# Designing a minibinder against a DUF2750 domain-containing protein

The target is a DUF2750 domain-containing protein from Enterobacterales.

Target sequence: MNKVAVIQKVFGESMGATLVGYSTAEIFFDQWEPWNDLPIRLVFDNGQIIAVAWSKFDDLWLSNDLSLPFDIYDSQVRWVENAIDDINQLLGGVILSVSLGQDYLEVEEQKILLDTRLIIETDRGVMDIFDALDENGYAYLPTRPQNLTQCVP

Starting binder sequence: MKKTFYTVRIRGRERIVADYVDENGRRLTAYLFFEDGKYVLKIVEIFPDGLAIGISPRLTEEEAQRAIDEFLREKRAYRAQ

Predicted starting complex, target first:
Amino acid sequence: MNKVAVIQKVFGESMGATLVGYSTAEIFFDQWEPWNDLPIRLVFDNGQIIAVAWSKFDDLWLSNDLSLPFDIYDSQVRWVENAIDDINQLLGGVILSVSLGQDYLEVEEQKILLDTRLIIETDRGVMDIFDALDENGYAYLPTRPQNLTQCVP
Amino acid sequence: MKKTFYTVRIRGRERIVADYVDENGRRLTAYLFFEDGKYVLKIVEIFPDGLAIGISPRLTEEEAQRAIDEFLREKRAYRAQ
């Protein structure tokens, strides 16, 4: 199933819902540290929870079934709520659209344009969940970027 | 590090990457990045319905090379492509 189709399947029932929270992982190495290798879990007021992860480098993992396995060898992991200050201003936002966006990936010295951003537009701004190579990146954008492939609605 | 690794960048972030496959065709990716004067090795195993992730403590270059070699031996894996 291509990225557009899976976004439509997973986010279709969350259009018009309110983002009420999210959780991300921390890992224990002598102390608890952020660990964005695991998915973000987005929580909506309609009772849905949607997990989002980018992997190598334009593969989108997207699910509303949190029972799927993620194994972490020999490490302790915990889930923490609302820990990313940059995107917290989006809490309480109503979901208006979900789109794919692009970035250039440089492989050695060659640039490749890939669909590597999940762009969630709300009435409080935009959440950009993007491929940061081996982990998710997160950013707040005040306005919707250009050159998106809108997937929902 | 060996020339089997390639460098990738996105948004100013950089990783050194190598791809492997085990004898059963399972794909594995090694990420190596430099932090505070040492290396961190992360290995991601890709399954049809999930991932398994291992991450090292901070290693010297020699330690990182040994860790990669030991991992490949244990997984009976070889470089993809």

All structures and outcomes here are computed predictions, plausible but untested by experiment.

1. What does R9F, in the binder's first strand, do? Result: It is predicted to weaken binding greatly. Arg9 forms a backbone hydrogen bond and a salt bridge with target Glu106, whereas the Phe9 variant cannot be placed reliably on the target. Phenylalanine keeps the backbone groups, so the missing positive charge is a likely cause.

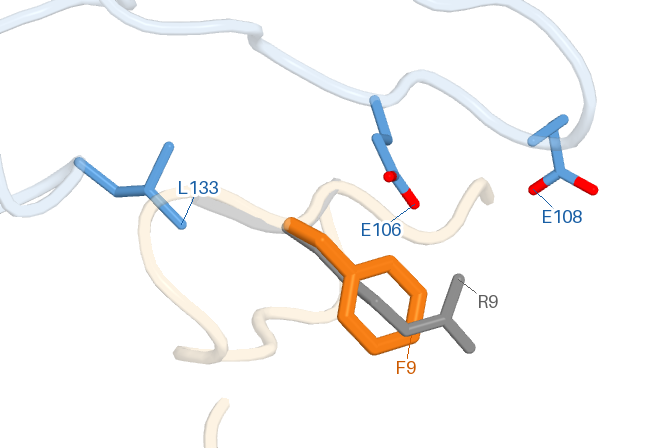
R9F near target Glu106, Glu108 and Leu133, with the old side chain gray, the new one orange and target residues blue. Each close-up shows one of several predicted models, with close polar atoms joined by dashes; only those that persist from model to model count as bonds in the text.

2. How do Y6I, K42R and A52L fare together? Result: The variant scores below the running best, still the starting design. Ile6 keeps tyrosine's contact with target Glu108 but loses Val107, and Leu52 gives up alanine's contact with target Tyr73. Arg42 retains salt bridges to target Asp37 and Asp134, but not lysine's close packing or its hydrogen bond to the Asp134 backbone. Any of these mutations could be responsible.

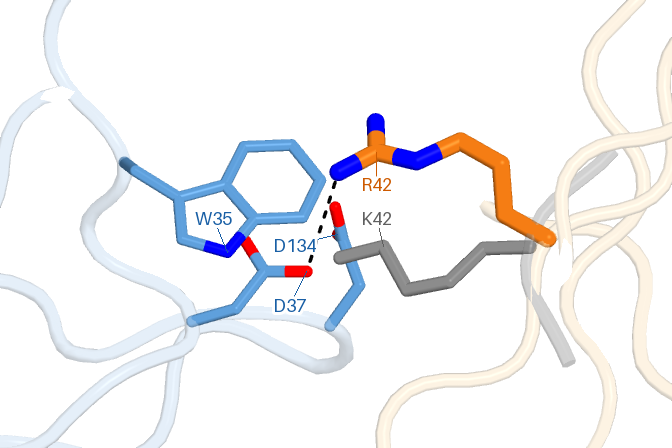
K42R near target Trp35, Asp37 and Asp134.

3. What follows from V8Q in the first strand? Result: Predicted binding is much weaker. Val8 sits against target Phe57, Val107 and Leu133, and with glutamine the model finds no dependable arrangement. A polar amide probably pays too much to shed its water in this hydrophobic patch.

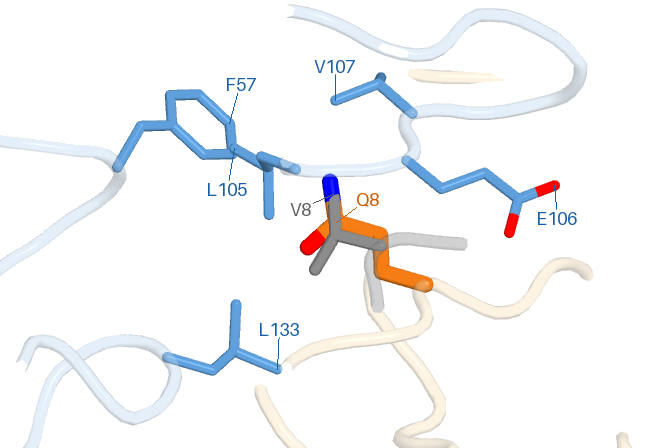
V8Q near target Phe57, Leu105, Val107 and Leu133.

4. What happens with R11V, in the loop after that strand? Result: It scores far below the running best. Arg11 lies against target Asp103 and Phe130 and forms salt bridges with Asp103 and Asp128, despite the like charge of target Arg117 nearby. The valine variant's placement is uncertain, perhaps because a short, nonpolar side chain offers these carboxylates no partner.

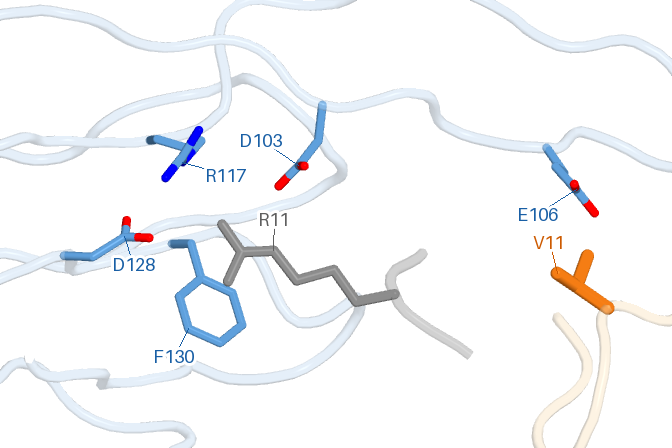
R11V laid onto the earlier design's pose, near target Asp103, Arg117, Asp128 and Phe130.

5. What does K42R, in the fourth strand, do alone? Result: The mutation is predicted to weaken binding sharply. Lys42 bridges target Asp37 and Asp134, but this variant yields no trustworthy complex. Charge is preserved, so arginine's broader tip may fit less well. The contacts do not explain why it fares less badly in variant 2.

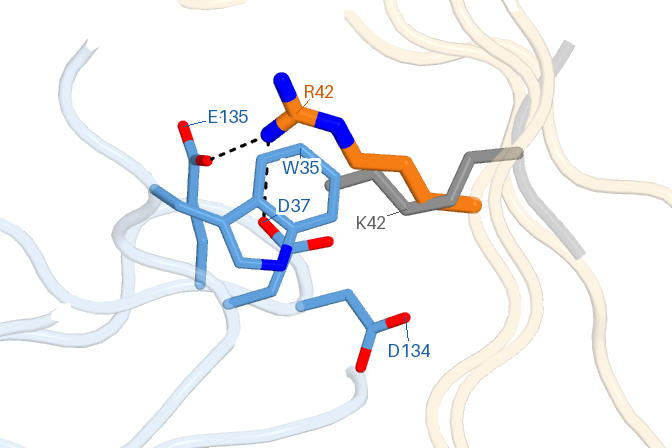
K42R near target Trp35, Asp37, Asp134 and Glu135.

6. What is the combined effect of E14M, D19F and L51N? Result: The variant falls far below the running best, with no reliable binding mode. Originally, binder Glu14 only grazes target Leu133, Asp19 pairs with target Lys56, and Leu51 meets target Phe70 and hydrogen-bonds to Asp71 through the backbone. Losing a salt bridge or a hydrophobic contact could each matter, but the effects cannot be separated.

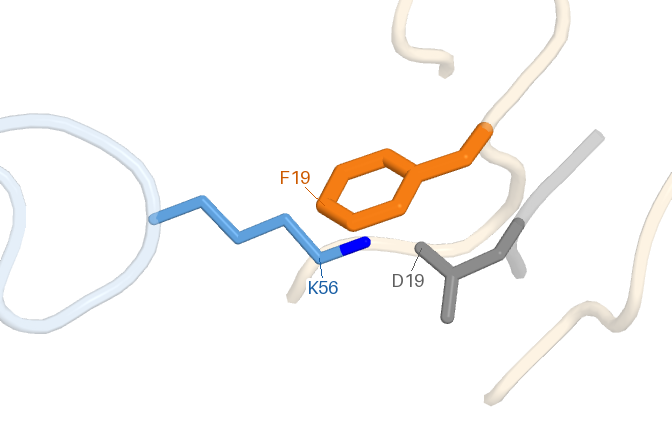
D19F laid onto the earlier design's pose, near target Lys56.

7. How does E45Y, in the fourth strand, compare? Result: Predicted binding is essentially unchanged. Neither glutamate nor tyrosine keeps lasting contact with the target, which probably explains the tolerance. The starting design remains the running best.

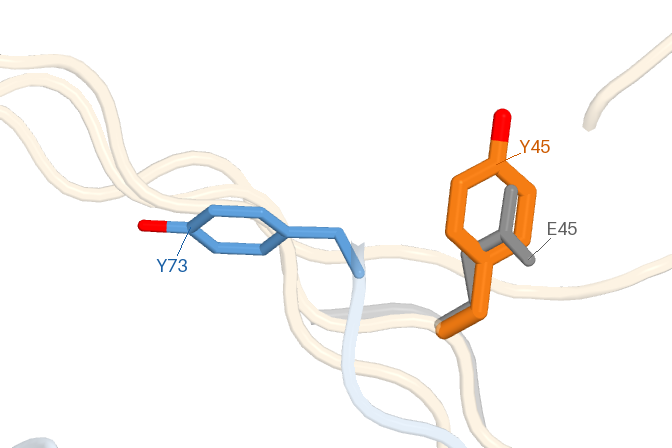
E45Y near target Tyr73.

8. What does I53L do in the fifth strand? Result: It is predicted to strengthen binding and is carried forward. Ile53 touches target Trp35 and makes a backbone hydrogen bond with Asp71. Leu53 instead nestles among target Leu38, Pro69, Ile72 and Tyr73, while binder Phe47 also reaches Ile72. Leucine branches farther from the backbone, which may suit this largely hydrophobic surface.

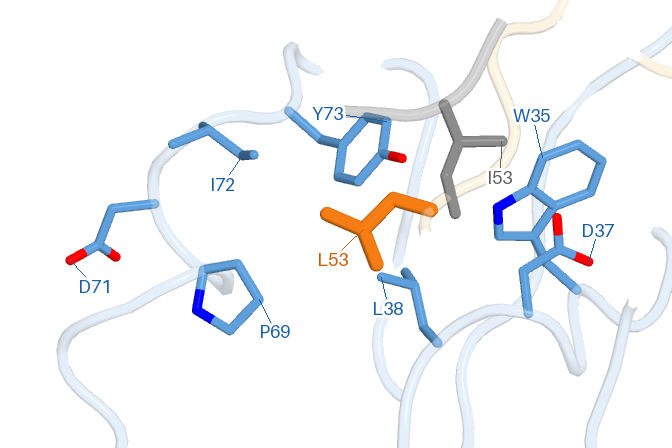
I53L near target Trp35, Leu38, Pro69, Ile72 and Tyr73.

9. What comes of S56P, in the loop after the fifth strand? Result: It scores level with the running best and is not kept. Ser56 touches target Phe29, and proline adds Ile27 and Tyr73. Meanwhile binder Phe47 loses target Ile72, so gains and losses may cancel.

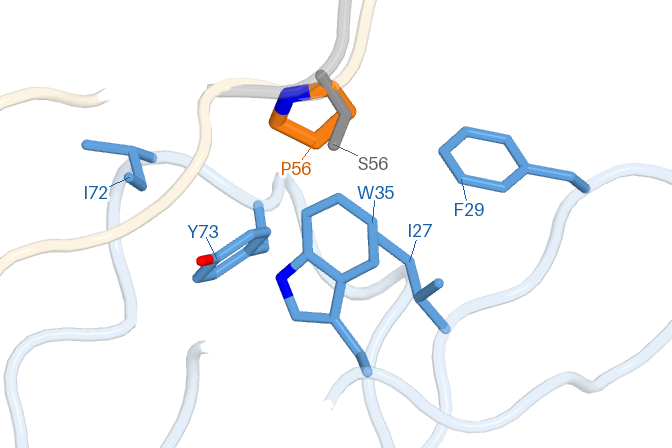
S56P near target Ile27, Phe29 and Tyr73.

10. How do V44I, F47R and S56P fare as a set? Result: The variant scores above the running best, and all three mutations are kept. Ile44 reaches target Asp134, which valine does not. Arg47 trades phenylalanine's contact with target Ile72 for a glancing one with Asp71. Pro56 moves from serine's partner, target Phe29, to Ile27, Trp35, Tyr73 and Ser75. Since proline alone makes no clear difference, the gain presumably needs at least one of the other mutations.

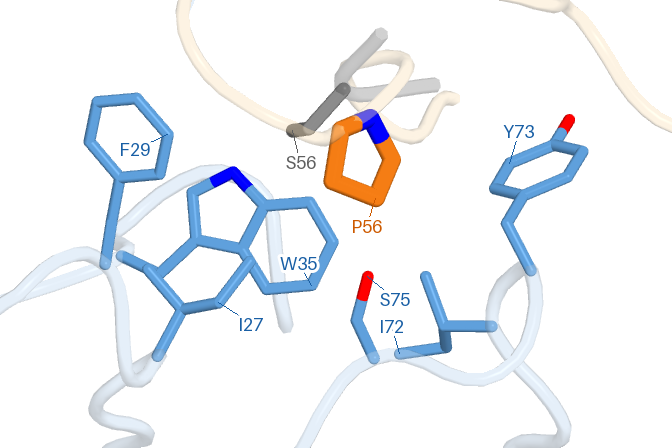
S56P near target Ile27, Phe29, Trp35, Tyr73 and Ser75.

11. What happens with R11Q? Result: Predicted binding holds about steady, and the running best stays. Glutamine loses arginine's salt bridges and its contact with target Phe130, but hydrogen-bonds to Asp103 and avoids the like charge of target Arg117. Taken with R11V, this suggests that the position needs polarity and reach more than charge.

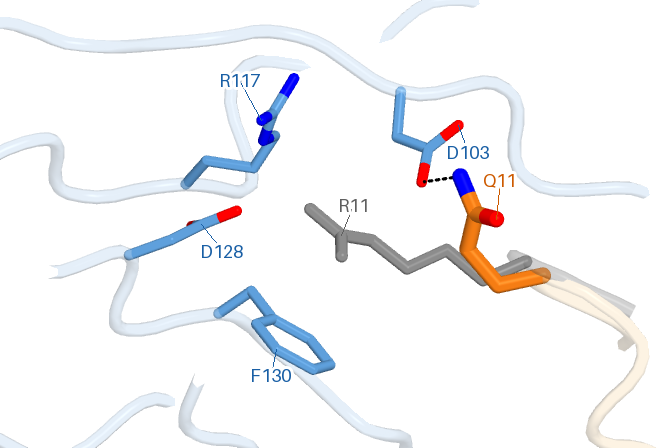
R11Q near target Asp103, Arg117, Asp128 and Phe130.

12. What does V8I do? Result: It is predicted to weaken binding. Ile8 keeps target Phe57 but exchanges Val107 and Leu133 for Leu105, and binder Arg13 loses its hold on target Ala132. The extra carbon may nudge the binder out of place. With V8Q, this points to a site that prefers a small hydrophobic residue.

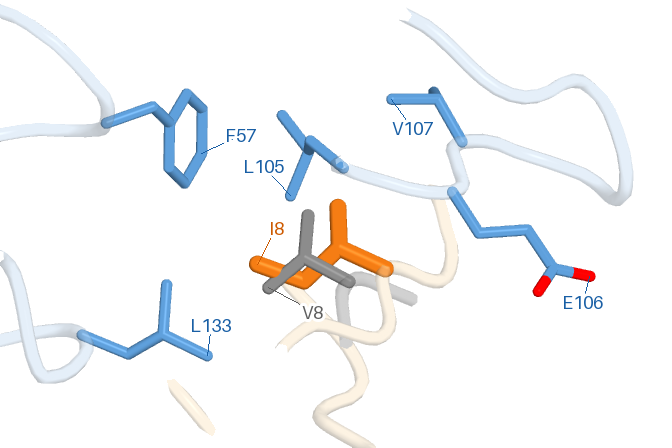
V8I near target Phe57, Leu105, Val107 and Leu133.

13. How does D19Q, in the second strand, fare? Result: It scores far below the running best. The salt bridge from Asp19 to target Lys56 disappears, and glutamine finds no lasting partner. Binder Thr29 also loses its hydrogen bond to that lysine. The negative charge seems to secure this part of the interface.

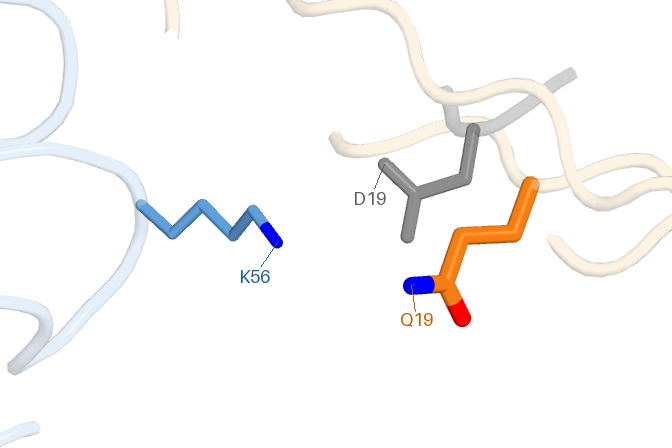
D19Q near target Lys56.

14. What is the effect of Y6A in the first strand? Result: Predicted binding strengthens, and this becomes the running best. Tyr6 rests against target Phe57 and Glu108, while alanine only brushes Val107 and Glu108. Binder Val17 now reaches Phe57, Val8 shifts from target Val107 to Leu105, and Arg13 meets target Leu133. Removing the ring may let neighboring residues settle more favorably.

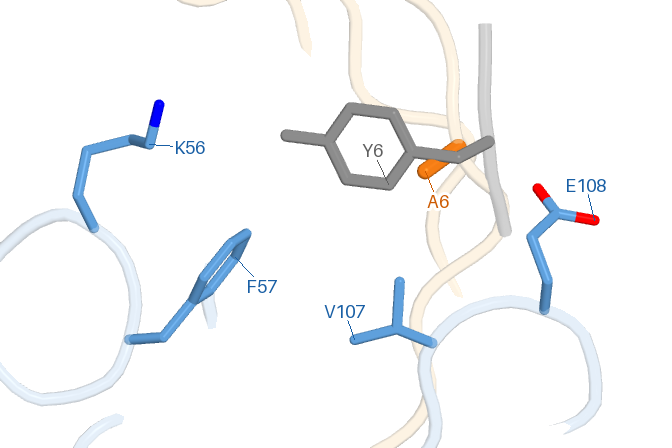
Y6A near target Lys56, Phe57, Val107 and Glu108.

15. What follows from R15N in the second strand? Result: A large loss of binding strength is predicted. Asparagine still touches target Leu133 but lacks arginine's salt bridge to Asp134. Binder Ile10, Arg11 and Arg13 also lose contacts. A long, positive side chain appears to help hold this region against the acidic target loop.

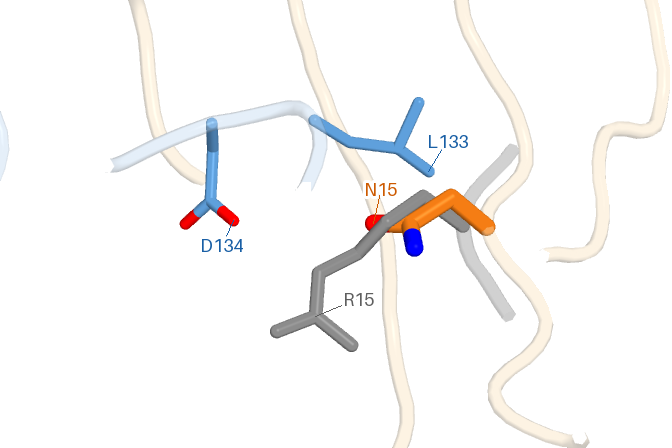
R15N near target Leu133 and Asp134.

16. What does R58H do in the loop after the fifth strand? Result: The variant scores far below the running best. Arg58 forms a salt bridge with target Asp74, whereas the shorter, mostly neutral histidine makes no persistent contact. The binder also shifts, separating its Ile10 from target Leu105 and its Val17 from target Phe57. That wider rearrangement may contribute to the drop.

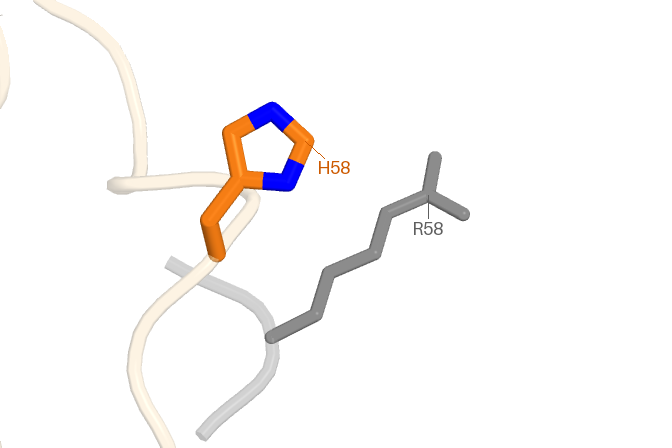
R58H, with the old binder laid onto the new pose and no target residue close enough to be drawn.

17. How does R79K, in the binder's helix, compare? Result: Predicted binding is about the same, and the mutation is not kept. Lysine preserves the salt bridge to target Glu108, so either positive residue seems adequate. The bridge from binder Arg58 to target Asp74 lapses without evident cost, suggesting that its loss alone does not explain R58H.

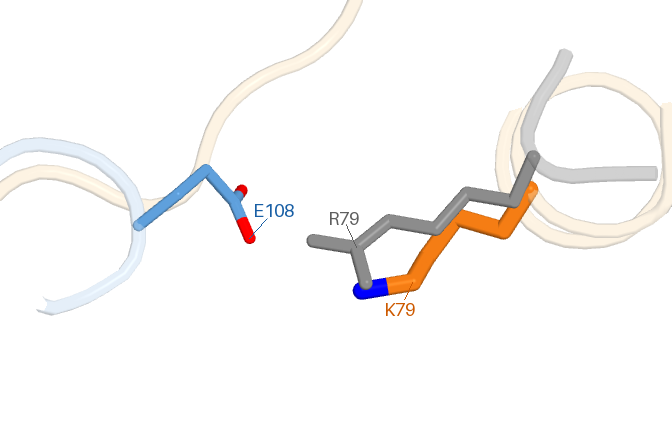
R79K near target Glu108.

The best design overall is variant 14, carrying Y6A, V44I, F47R, I53L and S56P. It scores far above the starting design, and its interface is predicted with confidence.

Final binder sequence: MKKTFATVRIRGRERIVADYVDENGRRLTAYLFFEDGKYVLKIIEIRPDGLALGIPPRLTEEEAQRAIDEFLREKRAYRAQ

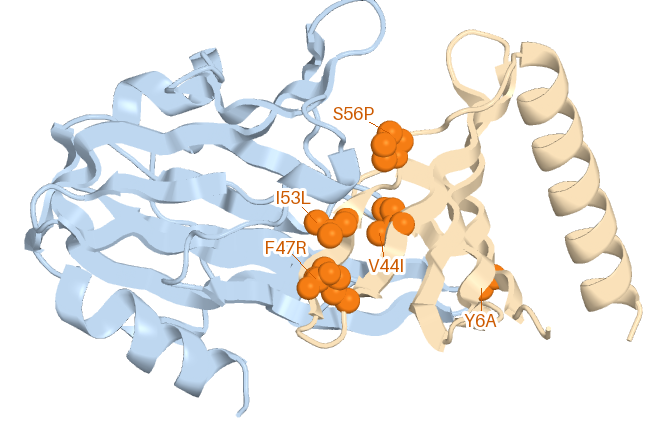
The final complex, with the target pale blue, the binder pale orange and side chains that differ from the start as orange spheres.

The predictions favor a binder whose first strand pairs with the target backbone, through Thr7 to Glu108 and Arg9 to Glu106. Alongside, binder Val8, Ile10, Val17 and Tyr31 cover the hydrophobic patch of target Phe57, Leu105 and Leu133. Position 8 does best with small, nonpolar valine, and position 6 does better with alanine than tyrosine. Farther along, binder Leu53 and Pro56 meet a second patch around target Ile27, Phe29, Ile72 and Tyr73, though only the leucine shows a benefit alone.

Around these patches, the model favors complementary charges: binder Arg9 for target Glu106, Arg15 for Asp134, Lys42 for Asp37 and Asp134, and Asp19 for Lys56. Arginine is also preferred to histidine at binder position 58. Position 11 accepts arginine or glutamine facing target Asp103, and position 79 accepts arginine or lysine facing Glu108. The predictions argue against removing the charge at binder positions 9, 15 or 19, putting valine at 11, making position 8 larger or polar, and assuming that arginine can replace lysine at 42.